# Varying a nanobody against proteasome assembly chaperone 3

The starting design was a nanobody whose three binding loops lay across a helix and neighboring strands of proteasome assembly chaperone 3.

Target sequence: MATQPTPVSKQTREVVCGIPTEVVCTSFGATILVVVTQYGKMGTLVSVEPEAVPDGINRTLWTTKVLLGKDEPLVHISAKHLVTLVSQEAGNKAVLLAMALKDKSMEGIQRLKELIHRCRVW

Starting nanobody: AVQLQASGGGFVQPGGSLRLSCAASGFPLSFFTMGWFRQAPGKEREFVSAINLNGSSTYYADSVKGRFTISRDNSKNTVYLQMNSLRAEDTATYYCAAGFPYPRSESFYTYWGQGTQVTVSS

Folding the sequences together gives this model.
Amino acid sequence: MATQPTPVSKQTREVVCGIPTEVVCTSFGATILVVVTQYGKMGTLVSVEPEAVPDGINRTLWTTKVLLGKDEPLVHISAKHLVTLVSQEAGNKAVLLAMALKDKSMEGIQRLKELIHRCRVW
Amino acid sequence: AVQLQASGGGFVQPGGSLRLSCAASGFPLSFFTMGWFRQAPGKEREFVSAINLNGSSTYYADSVKGRFTISRDNSKNTVYLQMNSLRAEDTATYYCAAGFPYPRSESFYTYWGQGTQVTVSS
């Protein structure tokens, strides 16, 4: 007999600094899906994979890969800011992030992190 | 292309001061923890100092606390290291680096400058 967790999903819509924003978080057990859009579409797809560092302090190295969309430094670092806490809190689970941002500033990223946390399913 | 350009090294007598600069091109420093590392001949590269994204948290190796001050000016895309009360053991090549999220471990720094030589000698 196999047990498989039912996907749990939460979403919210909010206007963030004048920009309509939607966040959806869904847990698939071993993987968390996070969608953040300010364009009403999925945008760039980034995998964020944790690796435990064997340093005795239990630190995590996150590796980011762009699966769909433009591969540039801002995408990678934005993805890390948005979801490394998600991965950590979920017990070092991988995160699949779809993001379509109008506001790419660090201030905008900080507001989106709060919205993601309100949608936590981990 | 992402580039970090470290400058400001030189020869100085013990007790003297130097100010290192690290200017970035190709990405905004405001998304990164910025760090300074150093490597003396025949030694492993070691952590010197780091500063978080907005400058609200700073980190120092014990050997430099009270003598070195890290700062950043995100509008100029530049990080600085003010080095006072220099000692012979501070002689090294100093490297700036950009990373996330752990400030003290070089494994979490993705982009590295070429370094600038600091020599402290009578």

All structures and binding changes came from a structure prediction model, and none was measured. Residues are numbered sequentially along each chain, without an antibody numbering scheme.

In CDR1, Phe31 rested against target Leu74, Ile77, Ser105 and Met106 and made a backbone hydrogen bond to His81, while Phe32 met target Ile77. Leu53 of CDR2 lay against target His81 and Met106, and framework Val2 touched target Pro73. CDR3 spanned the helix and strands, with Phe100 on the former and Pro101, Tyr102 and Phe108 on the latter.

Each mutant was made from the best design so far, called the parent, and replaced it only by outperforming it.

## 1. P101L

Pro101 in CDR3, which leaned on target Trp62, became leucine. The mutation was predicted to weaken binding greatly, and the mutant could not be placed confidently on the target. Leucine is also hydrophobic, but its projecting side chain may have been too bulky a nonpolar group for this spot.

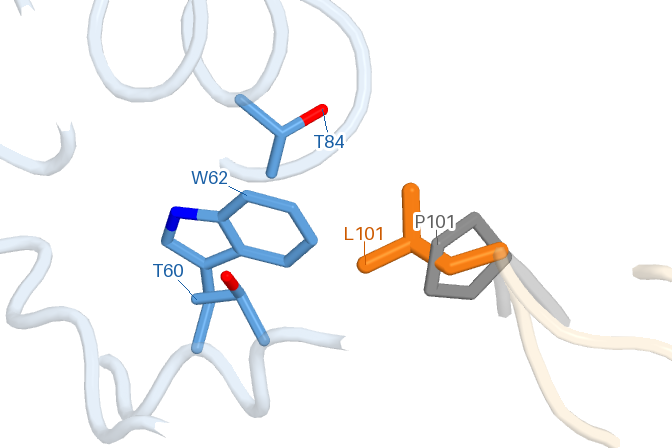
P101L overlaid on the parent's pose, with the old side chain gray, the new one orange, and target Thr60, Trp62 and Thr84 blue. These views use one predicted model apiece and draw its polar contacts as dashes; the discussion ignores those that don't recur across predictions.

## 2. L53W + F108W

Tryptophan replaced both Leu53, beside target His81 and Met106, and Phe108, which covered target Val53, Arg59, Thr60 and Leu61. This mutant came out behind in the prediction, with no reliable pose. At least one of the larger rings probably fitted poorly, though the pair alone could not show which.

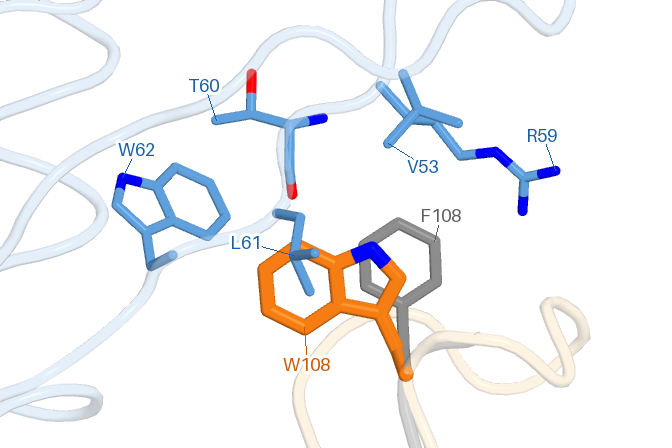
F108W overlaid on the parent's pose, near target Val53, Arg59 and Leu61.

## 3. S30F + F100H

Ser30, which grazed target Met106, became phenylalanine, and Phe100, seated on target Ile77, Lys80 and His81, became histidine. The result was a predicted loss and an uncertain placement. Histidine's smaller, more polar ring may have covered the helix less well, or the added bulk in CDR1 may have interfered.

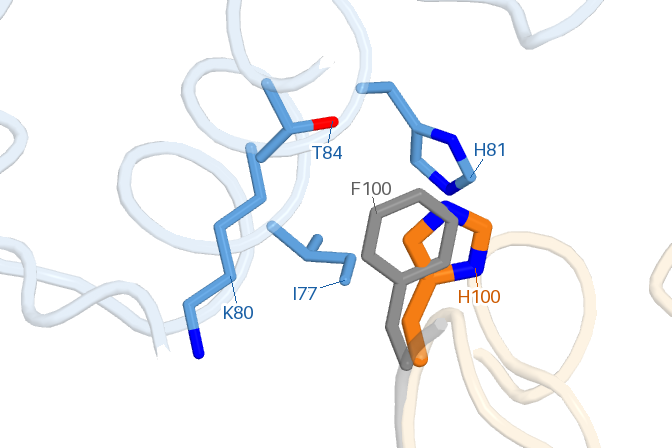
F100H overlaid on the parent's pose, near target Ile77, Lys80 and His81.

## 4. S30G + Y102I + S105I

Ser30 became glycine, while Tyr102 and Ser105 of the binder became isoleucine. The tyrosine had lain against target Arg59 and Trp62, and the serines had only brushed target Met106 and Arg59, respectively. The mutant was expected to be a much weaker binder, and no dependable complex emerged. Losing the aromatic ring was a plausible cause, inseparable from the other changes.

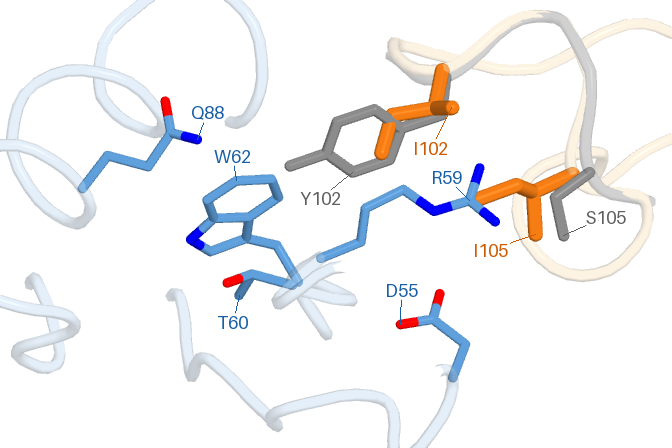
Y102I + S105I overlaid on the parent's pose, near target Asp55, Arg59 and Trp62.

## 5. L53W + F108Q

Leu53, next to target His81 and Met106, again became tryptophan, while Phe108, on the target patch around Val53 and Leu61, became glutamine. The pair was predicted to strengthen binding, and this mutant became the parent.

Trp53 kept the leucine's contacts and also reached target Gln110. Gln108 traded the ring's packing for a hydrogen bond to the backbone of target Thr60. Mutant 2 differed only at position 108, so glutamine suited that site better than tryptophan. Which mutation drove the gain over the start remained unresolved.

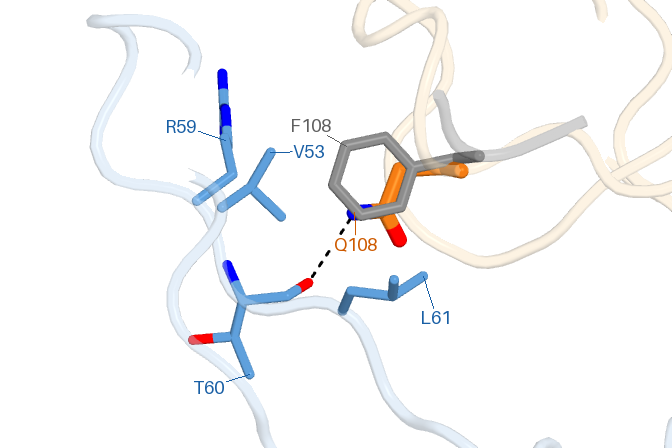
F108Q with target Val53, Arg59, Thr60 and Leu61.

## 6. P103S

Serine replaced Pro103, a CDR3 residue with no consistent target contact. A large predicted loss followed, leaving the pose unresolved. Direct contacts did not explain it. Proline restricts backbone rotation and may have helped shape the loop in this particular parent.

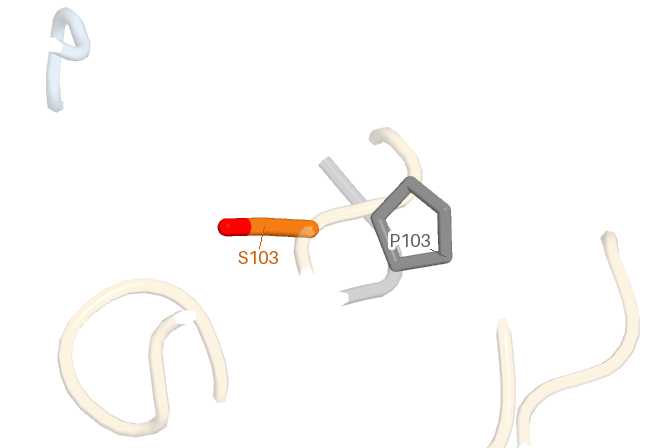
P103S overlaid on the parent's pose, with no target residue close enough to draw.

## 7. F31P + F32Y + F100V

Three binder phenylalanines surrounding target Ile77 changed together: Phe31 to proline, Phe32 to tyrosine and Phe100 to valine. The mutant underperformed badly in silico and had no convincing pose. Removing two rings probably stripped much of the cover from the helix, and proline could also have distorted CDR1.

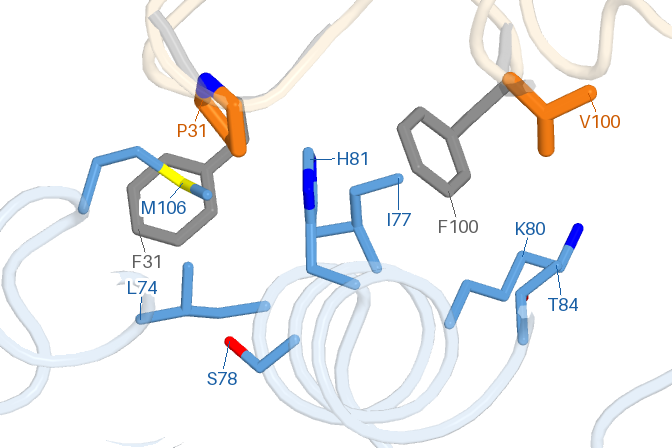
F31P + F100V overlaid on the parent's pose, near target Leu74, Ile77 and His81.

## 8. P103S + S107R

Pro103, clear of the target, became serine, and Ser107, at the fringe of target Val53, Asp55 and Leu61, became arginine. This combination fell far behind in the prediction, without a trustworthy placement. Arginine evidently could not offset the proline's loss in this background.

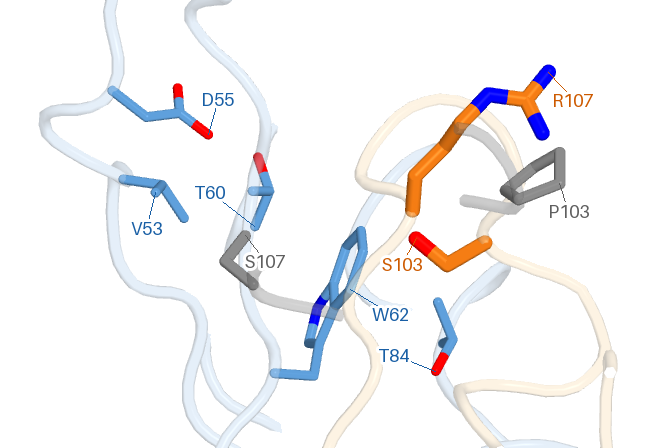
P103S + S107R overlaid on the parent's pose, near target Val53, Asp55 and Trp62.

## 9. S57T + Q108W

Threonine replaced Ser57 of CDR2, which had no lasting contact, and tryptophan replaced Gln108, which bonded to the backbone of target Thr60. Predicted binding weakened sharply, and no clear pose remained. As in mutant 2, tryptophan may have been too large at position 108, although it was not tested alone.

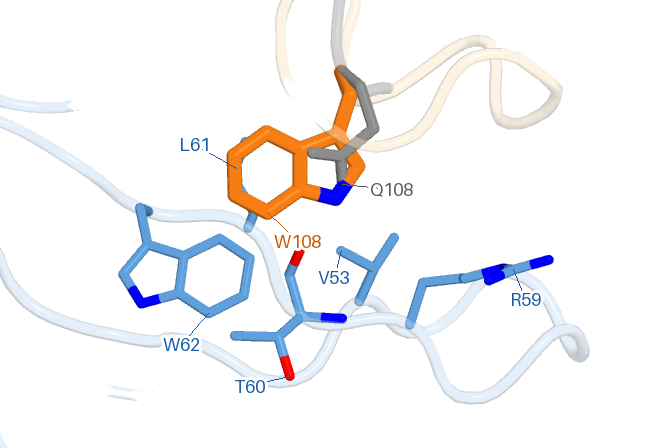
Q108W overlaid on the parent's pose, near target Val53, Thr60 and Leu61.

## 10. F31L + S105Y

Phe31, nestled among target Leu74, Ile77, Ser105 and Met106, became leucine. The binder's own Ser105, skimming target Asp55 and Arg59, became tyrosine. The mutant was expected to be a weaker binder.

Leu31 touched target Ile77, His81 and Met106 and kept the backbone hydrogen bond, but lost target Leu74 and Ser105. Tyr105 lay against target Arg59 and hydrogen-bonded to it. Elsewhere, Pro28 met target Leu74, Tyr102 met target Leu61, and Phe100 gained a backbone hydrogen bond to target Lys80, while Gln108 lost its bond to target Thr60. The new contacts apparently did not repay those surrendered.

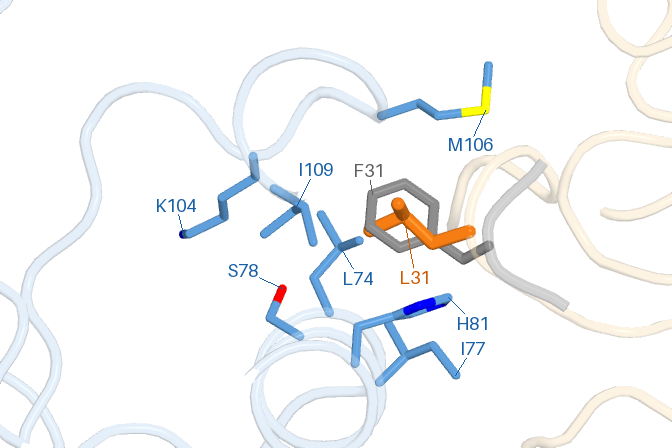
F31L with target Leu74, Ile77, His81 and Met106.

## 11. F100R

Arginine took the place of Phe100, which rested on target Ile77, Lys80 and His81. The predicted loss was large, and the nanobody's position became uncertain. A flexible, positively charged chain was probably a poor substitute for a nonpolar ring beside an isoleucine and a lysine.

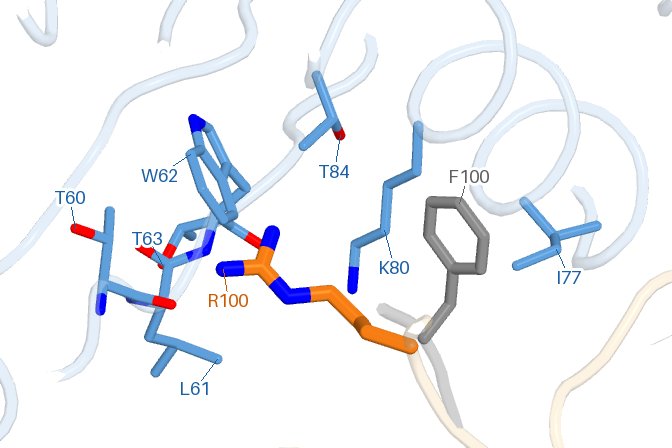
F100R overlaid on the parent's pose, near target Trp62, Ile77 and Lys80.

## 12. Y102L + Y111L

Two CDR3 tyrosines became leucine. Tyr102 had contacted target Arg59, Thr60 and Trp62 and hydrogen-bonded to Gln88, whereas Tyr111 had scarcely reached target Pro73. The mutant came out far behind in the prediction, with no secure pose. Leucine lacks both ring and hydroxyl, making the more engaged position 102 the likelier source of the loss.

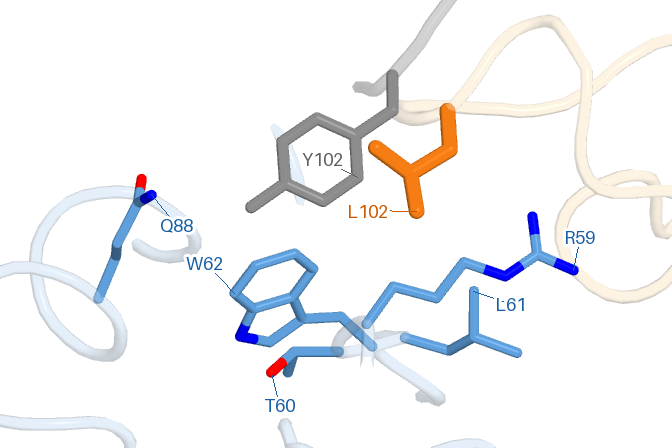
Y102L with target Arg59, Thr60, Trp62 and Gln88.

## 13. P103S + S107R + Q108F

Pro103, without a steady contact, became serine, and Ser107, lightly touching target Val53, Asp55 and Leu61, became arginine. Gln108, bonded to the backbone of target Thr60, reverted to phenylalanine. The mutant outperformed its parent in silico, and all three mutations were carried forward.

Phe108 again covered target Val53, Arg59, Thr60 and Leu61, and Arg107 formed a salt bridge with target Glu51. Ser103 made no regular contact, and Tyr102 left target Trp62. Only Phe108 distinguished this design from mutant 8, so it was decisive in this background. Its ring may have anchored the loop, making the proline dispensable and positioning the arginine.

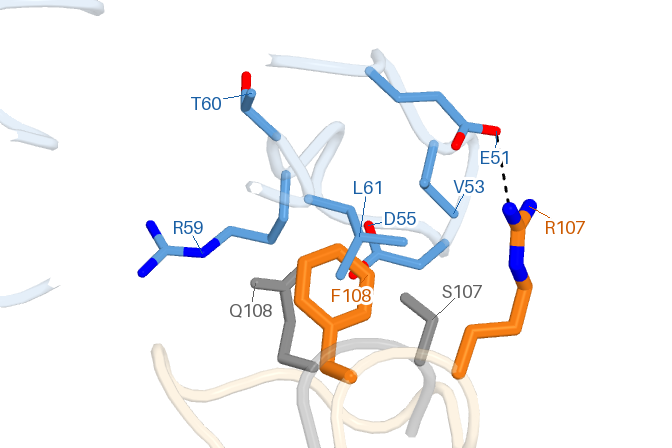
S107R + Q108F with target Glu51, Val53, Arg59 and Leu61.

## 14. P101I + F108L

Pro101, against target Trp62, became isoleucine, and Phe108, on the target's Val53 and Leu61 patch, became leucine. Together they were predicted to weaken binding severely, and no firm pose was found. A bulky aliphatic residue at 101 may have disturbed the loop, as in mutant 1, while leucine offered less packing surface at 108.

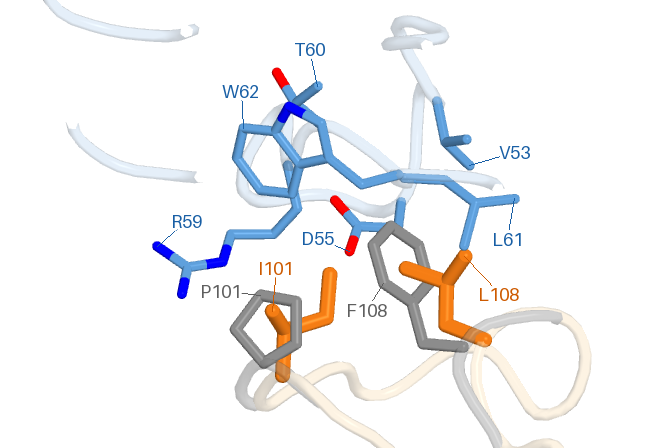
P101I + F108L overlaid on the parent's pose, near target Val53, Leu61 and Trp62.

## 15. F31L + Y102F + S105I

Leucine replaced Phe31, which covered target Leu74, Ile77 and Met106. Phenylalanine replaced Tyr102, now touching target Ile57 with a backbone hydrogen bond to Arg59, and isoleucine replaced binder Ser105, just within reach of target Asp55. A much weaker binder was expected, and its placement was unreliable. The loss shared with mutant 10 cast suspicion on F31L without isolating it.

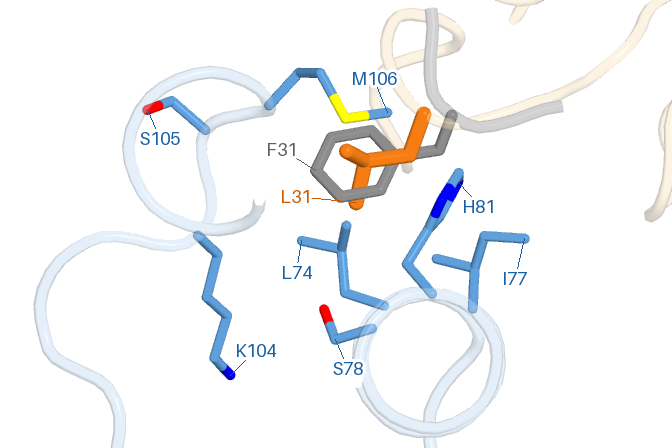
F31L with target Leu74, Ile77, Ser105 and Met106.

## 16. P101D

Pro101, still resting on target Trp62, became aspartate. This single mutation gave a predicted gain, and the mutant became the parent.

Asp101 itself held no steady contact, but neighboring Phe100 now also reached target Trp62 and Thr84. A short, polar residue may have let the loop settle so that the ring filled more of the site. The larger, nonpolar leucine and isoleucine had shown no such benefit, though in different backgrounds.

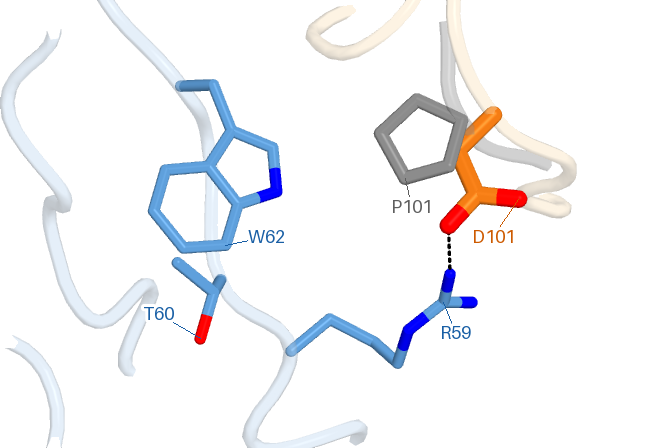
P101D with target Arg59, Thr60 and Trp62.

## 17. W53E + S105W + F108W

Trp53, spanning target His81, Met106 and Gln110, became glutamate. Tryptophan replaced both binder Ser105, at the edge of target Asp55 and Ile57, and Phe108, on the target's Val53 and Leu61 patch. The mutant underperformed by a wide margin in silico and lacked a credible pose. A charge beside the target methionine, crowding in CDR3, or both could have been responsible.

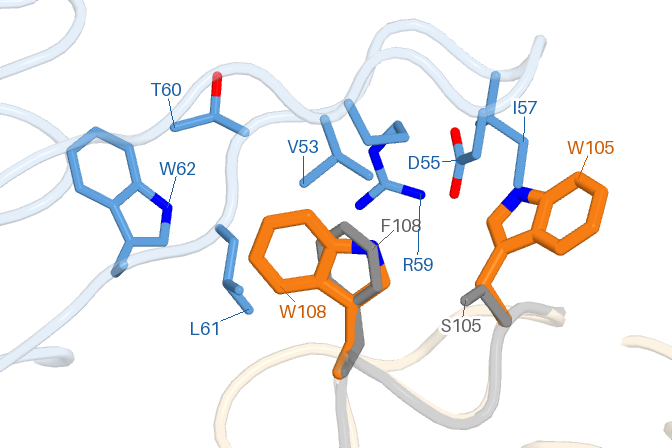
S105W + F108W overlaid on the parent's pose, near target Val53, Ile57 and Leu61.

## 18. F108L

Phe108, in contact with target Val53, Arg59, Thr60 and Leu61, became leucine with no accompanying change. The mutation was predicted to weaken binding. Leu108 retained target Arg59 and Leu61 but lost Val53 and Thr60, suggesting that it was too small to span the patch.

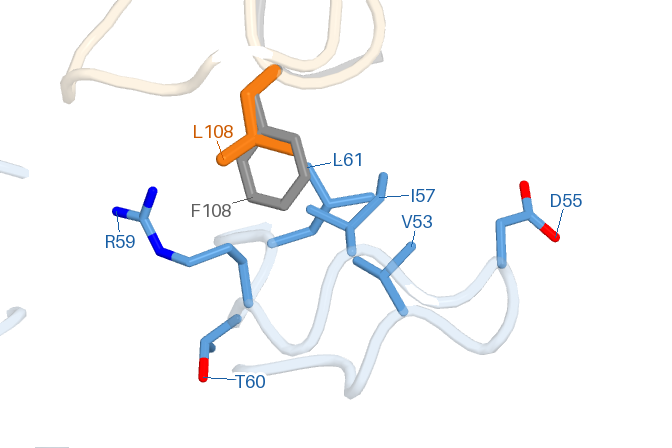
F108L with target Val53, Arg59, Thr60 and Leu61.

## The final design and what the target favors

The best design was mutant 16, carrying L53W + P101D + P103S + S107R relative to the start. It was expected to be a much stronger binder than the starting design, and its interface was modelled with confidence.

Final nanobody: AVQLQASGGGFVQPGGSLRLSCAASGFPLSFFTMGWFRQAPGKEREFVSAINWNGSSTYYADSVKGRFTISRDNSKNTVYLQMNSLRAEDTATYYCAAGFDYSRSERFYTYWGQGTQVTVSS

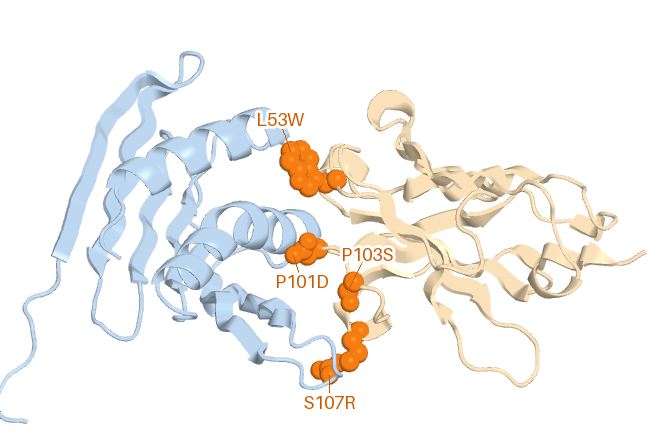
The final complex, with the target pale blue, the binder pale orange and side chains that differ from the start as orange spheres.

The predictions favored aromatic cover over the target's helical surface. Binder Phe31, Phe32 and Phe100 surrounded target Ile77, with Phe100 extending to target Trp62 and Thr84, while Trp53 lay across target His81, Met106 and Gln110. Along the strands, they favored phenylalanine at 108 on the target's Val53 and Leu61 patch, and tyrosine at 102 beside target Arg59. Arginine at 107 paired with target Glu51, though it appeared in an improved design only alongside Phe108. Position 101 did best with a short, polar aspartate that needed no contact of its own.

The predictions argued against arginine at 100, bulky aliphatic residues at 101 and leucine at 108. Combined mutations also cautioned, less directly, against tryptophan at 108 and against removing the rings at 31 or 102. Loop positions were best judged together: serine at 103 was costly beside Gln108, yet tolerated with Arg107 and Phe108.